Design review of a minibinder against Oenococcus oeni ferredoxin-NADP reductase

The starting design is an 81-residue minibinder of helices and strands, and it has no reliably predicted position on its target, ferredoxin-NADP reductase from Oenococcus oeni.

Target sequence: MDNEIFDIAIIGAGPAGLFAQFYAGLRELKTALIEATPRIGGQITALYPEKTILDVAGFLGISGRDLVNELKLQTDLVDSKTFLNSEVTNLKKIASHFEIEINHHASFLAKSVIIASGNGSFSPRKIDVPGSSEAEQSGMLTYLLPGLSEVADKDFAVVGGGNTAVDYAVELIDHDCHVSLIHRRDNFRAMESSVTKLKNSRRTNFLTPMKITGLSPKKEKLEIELQSVPDGAVKRVSVDRLIGGFGFTASSRTINQWEEFPEQFNQGFLTNEAQMTSIAGIFAIGDASIYPGKSDLIATAFGEAPTAINQAVNYFDPDRGGPQHSTSLNKKEVFKHDRIKSRYNS

Starting binder sequence: SEKVTIRIEGDSPEALEKALYEILERAWELGGEVYIEWEGNELTIEVEGLPKEALERIKELAEKIARETGVKVKIRIKEEK

A model of the two together, with the target as the first chain:
Amino acid sequence: MDNEIFDIAIIGAGPAGLFAQFYAGLRELKTALIEATPRIGGQITALYPEKTILDVAGFLGISGRDLVNELKLQTDLVDSKTFLNSEVTNLKKIASHFEIEINHHASFLAKSVIIASGNGSFSPRKIDVPGSSEAEQSGMLTYLLPGLSEVADKDFAVVGGGNTAVDYAVELIDHDCHVSLIHRRDNFRAMESSVTKLKNSRRTNFLTPMKITGLSPKKEKLEIELQSVPDGAVKRVSVDRLIGGFGFTASSRTINQWEEFPEQFNQGFLTNEAQMTSIAGIFAIGDASIYPGKSDLIATAFGEAPTAINQAVNYFDPDRGGPQHSTSLNKKEVFKHDRIKSRYNS
Amino acid sequence: SEKVTIRIEGDSPEALEKALYEILERAWELGGEVYIEWEGNELTIEVEGLPKEALERIKELAEKIARETGVKVKIRIKEEK
């Protein structure tokens, strides 16, 4: 992807970023939505998906999970690209474009950038046992889900007892994988519906209460040494991949190492009324932004997103003209959606 | 090599979220590394990479949050030798 140029790169796939992606699609812009975790929704889906949100206009109460699902339905109506499992590790200016570095390795270009990643970056918390470095170097130990298009019938292990591990396991069984779920306790501190789904699946093998004591990458498989917590009995299993699901490190240090690092106040990027940061062409919305009178609400971020998108267009293409509430979506695609189709046929 | 571990327990996800963001903001302001795990009604926050005096200020913030919101907080500052 090193030679692709986007109109706007949107960093973070929480509610603010998802709505910005949708709105940019209504403007027929070429966008990249970049998310460090394996799924959209940001902190809501990772940390508190069951939280009822009362102050999002148009909803008489909506759970965080349901809000993200509605936003996903919107983004499905537009032609845009989403890059999951993609941490932005550097941002630098190259001529009239920005280069966005992903995972210390890959990069692509954008004419403008919208920061929607909240107050920092997230890095996976890593396992530290004999052989873990070698297993990670081999690619058999990871901390994010792989691409899921050709993983059916593969044997995965997932280690952890919270929502991160359970969510990884659910995604894998939904893609026809076999999953050994490893945790030091018999109970999981995760969403009950997800745990129940795993318990009801013939593809899930619970290895609890057990802890990992060693890893040995072999020719085609990873050997995992386990120890029973109650009695210390040793067990060994062999899998295609092990995924660590211990949650994330939340740190501002990766962002503050970006070559293009906008001015901050209280861990938010200072913005003007256009949502532009101290660096021309870089905008911030949602919890990533701060300005006098800012309220850190999802509703506020939903207003900020159209402003940032339209001002980004003014930055890189001032002759394009102002935005309207254009229904620039293909009418055939709009009418195909069941909820929209039902409205228009009444 | 010192870290503070803050365990916050409450029945209100809103109170836990508020506590999380207040502690994150202070820890990042001081330059600390923050680790987060949320399991059901229990939130665990570990802060490291700060001198002991800064970790004590984060402990004091967590205690203040407990008084203001009613969440239960257990705090441990651990020195690694």

All structures and changes in binding described here are computed, and none has been checked by experiment. Each candidate edits the baseline, meaning the best binder so far.

The first candidate changes Trp28 to Leu in the first helix and Glu39 to Asp in the second strand, neither with an identifiable target partner. Predicted binding is unchanged and poor. The shorter side chains leave the binder's placement uncertain, and both edits are dropped.

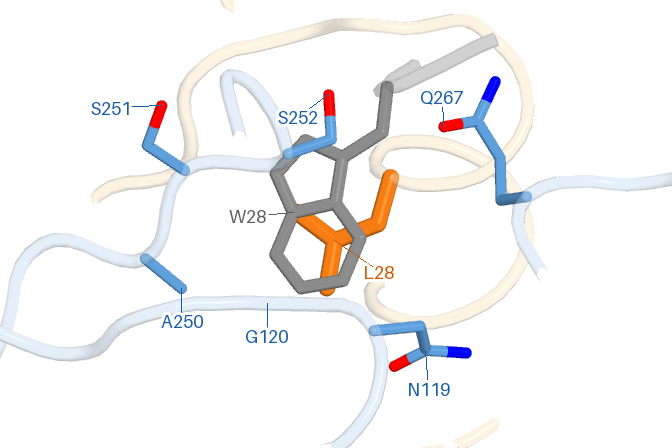
Trp28 to Leu, with the old side chain gray, the new one orange and target residues, including Ala250, Ser251 and Ser252, blue. Dashes in these pictures mark polar contacts in a single prediction; some don't hold up in repeat predictions, and the text doesn't count them.

The second candidate changes Glu39 to Trp and, in the adjoining loop, Gly40 to Glu, again with no contacts to go on. Predicted binding stays just as poor. Added bulk and a relocated negative charge yield no settled interface, so neither edit is kept.

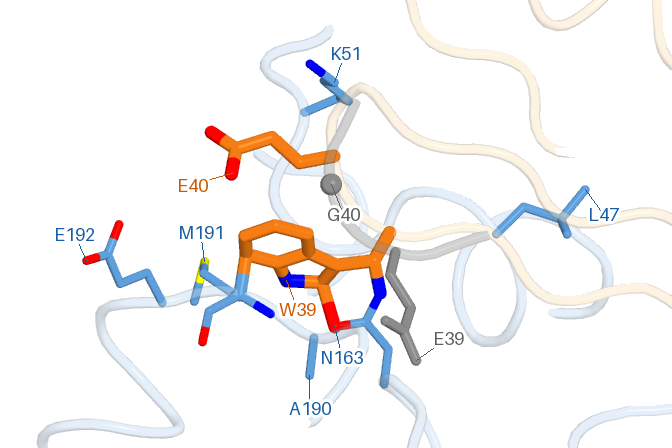
Glu39 to Trp and Gly40 to Glu near target Asn163, Ala190 and Met191, with the old binder superposed on the new pose.

Next, Trp28 to Leu is paired with Thr44 to Glu in the third strand, where threonine has no known partner. This leaves predicted binding unchanged and the placement unresolved. The baseline stands.

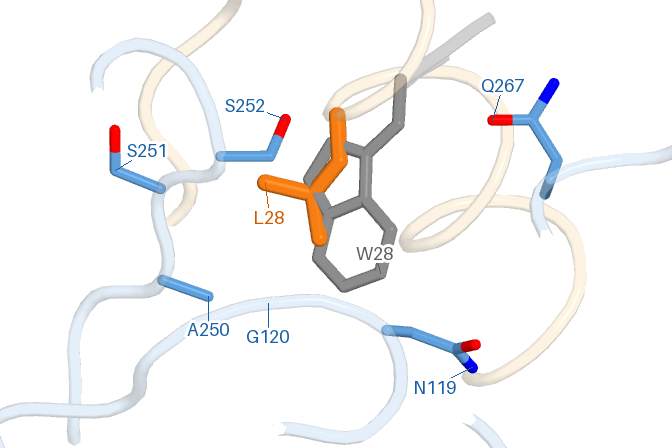
Trp28 to Leu beside target Asn119, Gly120, Ser252 and Gln267.

Another candidate combines Trp28 to Leu with Glu37 to Asp, shortening a second-strand acid whose contacts are also undefined. Predicted binding is as weak as before. No dependable interface emerges, and the pair is set aside.

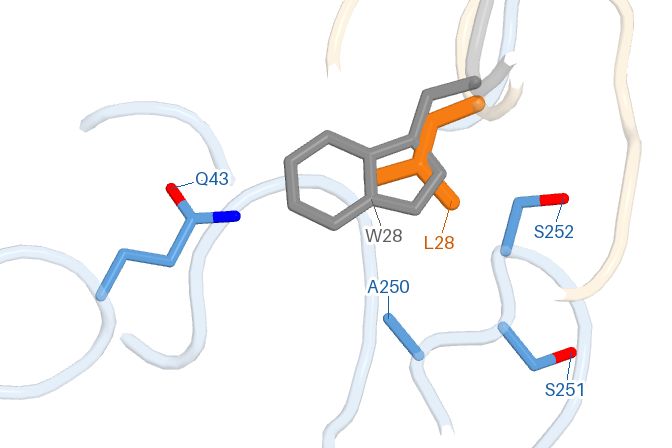
Trp28 to Leu with target Gln43, Ala250, Ser251 and Ser252, the old binder overlaid on the new pose.

Trp28 to Leu is then joined by Tyr in place of Trp38, a second-strand residue with no assignable contacts. Predicted binding is unchanged, and the binder still lacks a clear site. This candidate nevertheless becomes the baseline, carrying Leu28 and Tyr38 forward without evidence of a gain.

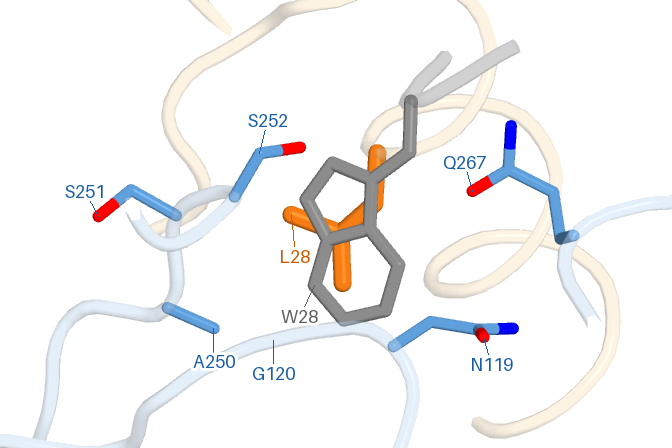
Trp28 to Leu alongside target Asn119, Ala250, Ser252 and Gln267.

In the first helix, the next candidate changes Tyr21 to Arg and Leu24 to Trp, neither with established partners. Predicted binding remains equally poor. The added positive charge and large ring do not anchor the binder and are discarded.

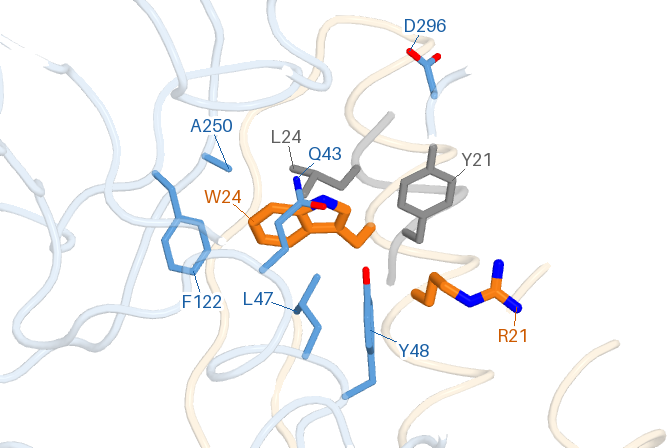
Leu24 to Trp and Tyr21 to Arg with target Leu47, Tyr48, Phe122 and Asp296.

Tyr38 to Phe, tried alone, removes a hydroxyl from a residue whose contacts are still unknown. Predicted binding is essentially unchanged. Without a credible placement this says little about the hydroxyl, and Tyr38 stays.

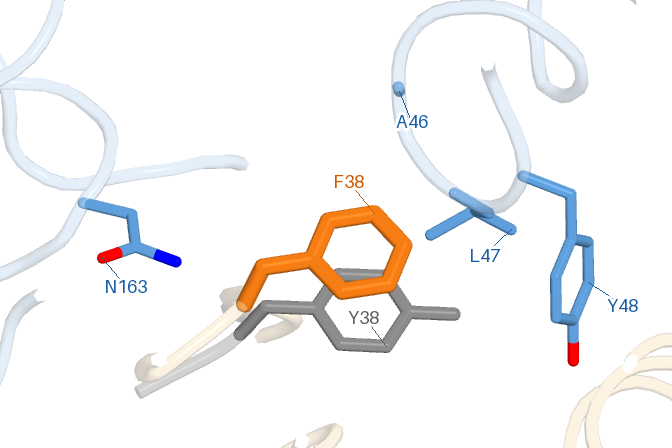
Tyr38 to Phe near target Ala46, Leu47, Tyr48 and Asn163.

The following candidate changes Glu29 to Tyr in the first helix, Ile36 to Phe in the second strand and Thr44 to Trp in the third. None of the old residues has defined contacts. Predicted binding is greatly improved, and all three edits enter the baseline.

The binder now has a definite position. Its Phe36 lies against target Phe122 and Phe248 and forms a backbone hydrogen bond with the latter. Binder Tyr29 only grazes target Asn266 and Gln267, while Trp44 makes no consistent contact. Phe36 plausibly fills an aromatic patch and holds its strand against the target's, although the effects of the three edits cannot be separated.

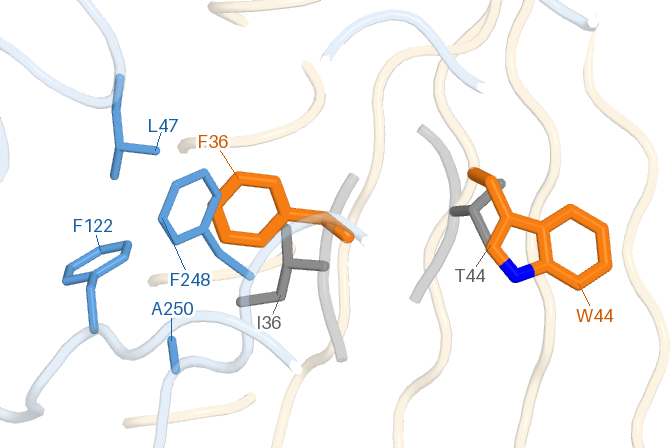
Ile36 to Phe and Thr44 to Trp with target Leu47, Phe122, Phe248 and Ala250.

Glu25 to Met in the first helix is next combined with Tyr38 to Phe. Glu25 has no persistent contact, whereas Tyr38 rests against target Asn163 and shares a backbone hydrogen bond with it. Predicted binding is probably reduced, and the baseline holds. Met25 brushes target Gln43, and Phe38 preserves both Asn163 interactions. Binder Glu17, Leu28 and Tyr29 gain polar contacts with target Lys51, Ser252 and Gln267, respectively, but binder Glu37 loses its hydrogen bond to target Thr164. These mixed changes offer no clear cause.

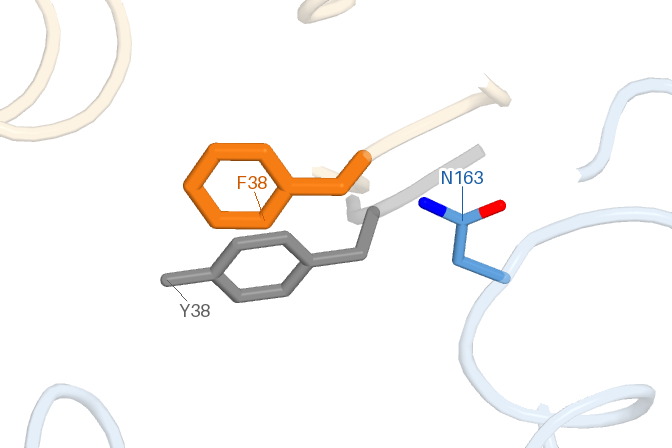
Tyr38 to Phe beside target Asn163.

Tyr21 to Trp enlarges a first-helix residue that lightly touches target Tyr48. Predicted binding is about the same, so Tyr21 remains. Trp21 settles against target Gln43 and Leu47, and binder Glu17, Leu24 and Leu28 add contacts with target Tyr48, Ala250 and Asn119. The extra contact along this helix seems to contribute little.

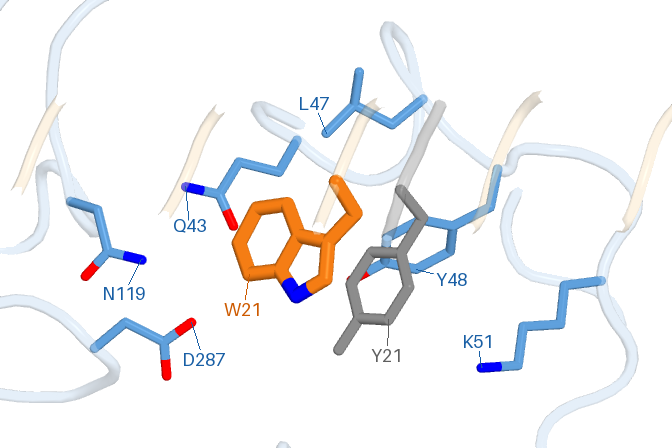
Tyr21 to Trp with target Gln43, Leu47, Tyr48 and Lys51.

Tyr38 to Phe now comes alone, with the tyrosine seated against target Asn163. Predicted binding is slightly reduced, and the edit is dropped. Phe38 keeps the Asn163 contacts and reaches target Tyr48, while binder Tyr29 lies more fully against target Gln267. However, binder Glu37 and Asn41 lose their contacts with target Thr164 and Met191. Once the binder is docked, tyrosine may help position this strand and loop.

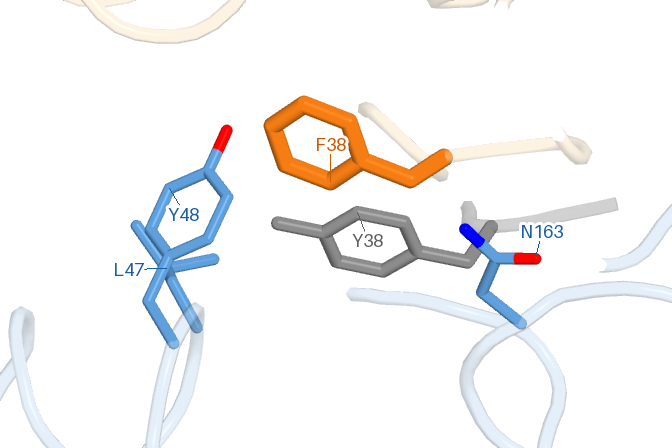
Tyr38 to Phe with target Leu47, Tyr48 and Asn163.

Ile8 to Phe in the first strand and Lys59 to Ala in the second helix alter residues that do not steadily touch the target. Predicted binding is effectively unchanged, and neither edit is retained. The new residues also make no lasting contact. Elsewhere, binder Glu17 gains a salt bridge to target Lys51, and the Leu28 backbone bonds to target Ser252 and Gln267. Binder Tyr35, Glu37 and Glu46 lose interactions with target Phe246, Thr164 and Arg125. Gains and losses may cancel, so losing the Thr164 bond does not always reduce predicted binding.

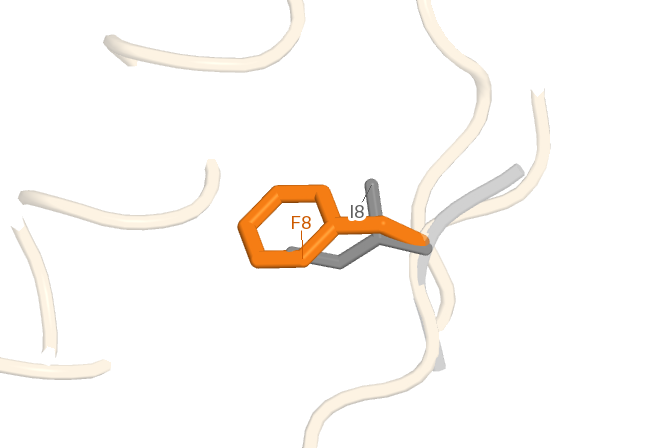
Ile8 to Phe, with the old binder superposed on the new pose and no target residue near enough to draw.

Another candidate restores starting residues through Phe36 to Ile, Tyr38 to Trp and Trp44 to Thr. In the baseline, Phe36 meets target Phe122 and Phe248, Tyr38 meets target Asn163, and Trp44 has no regular partner. Predicted binding is sharply reduced, and the baseline is kept. The binder loses its defined placement, so Leu28 and Tyr29 are not enough to hold it. Loss of the Phe36 ring is a likely cause, but the other two edits could contribute.

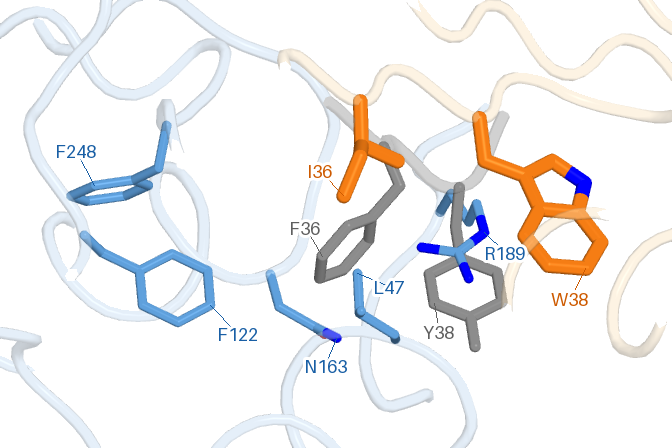
Phe36 to Ile and Tyr38 to Trp with target Phe122, Asn163 and Phe248.

The next candidate changes Leu24 to Ile, Glu25 to Met, Tyr29 to Gln and Trp44 to Tyr. Leu24 lies against target Leu47 and Phe122, Tyr29 skims target Asn266 and Gln267, and the other two lack stable contacts. Predicted binding is improved, and all four edits are kept. Ile24 retains the Phe122 contact, Met25 and Gln29 lightly touch target Asn119 and Gln267, and Tyr44 has no steady partner. The binder's Leu28 backbone gains a hydrogen bond to target Ser252, but that bond also appears in candidates that do not improve. The contacts do not explain the gain.

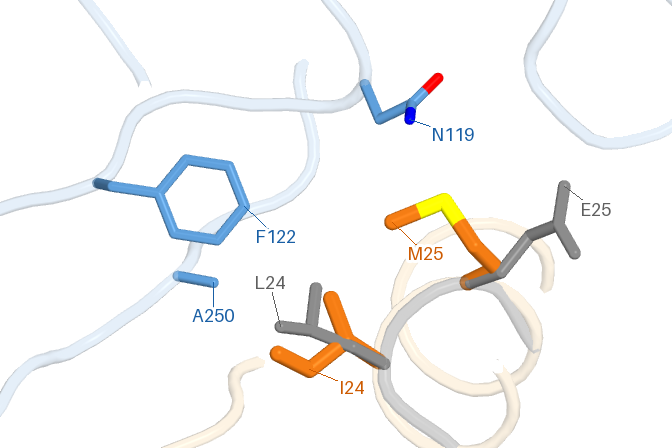
Leu24 to Ile and Glu25 to Met near target Asn119, Phe122 and Ala250, with the old binder overlaid on the new pose.

This last candidate is the best overall. Its predicted binding is greatly improved over the start, and its interface is modelled with moderate confidence.

Final binder sequence: SEKVTIRIEGDSPEALEKALYEIIMRALQLGGEVYFEYEGNELYIEVEGLPKEALERIKELAEKIARETGVKVKIRIKEEK

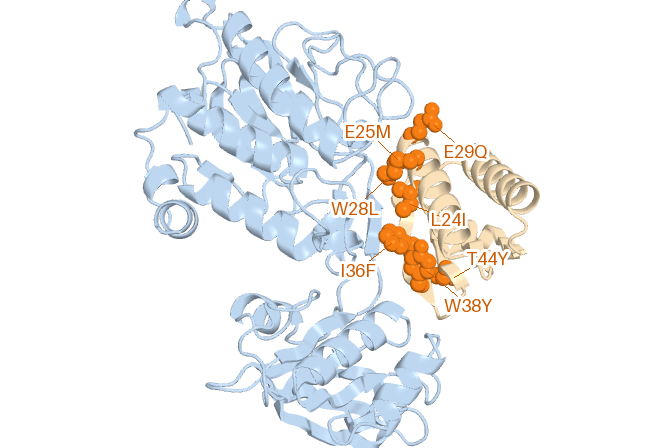
The final complex, with the target pale blue, the binder pale orange and side chains that differ from the start as orange spheres.

The predictions favor an interface carried by the binder's second strand, with Val34, Phe36 and Tyr38 bonded backbone to backbone with target Ala250, Phe248 and Asn163. Hydrophobic side chains support this pairing: Phe36 against target Leu47 and Phe248, Tyr35 against target Phe246, Ile24 against target Phe122, and Leu28 against target Ala250 through Ser252. Acidic binder residues complete it, with Glu39 and Glu46 forming salt bridges to target Arg189 and Arg125, and Glu33 and Glu37 hydrogen bonding to target Ser251 and Thr164. Most of these roles are inferred from the model and not isolated by single edits. Binder Arg7 sits near target Arg189, a possible repulsion that remains untested.

The predictions thus favor keeping phenylalanine at binder position 36 and tyrosine at 38. They argue against removing the Tyr38 hydroxyl or reverting positions 36, 38 and 44 together, and they give no reason to enlarge position 21 merely to add contacts.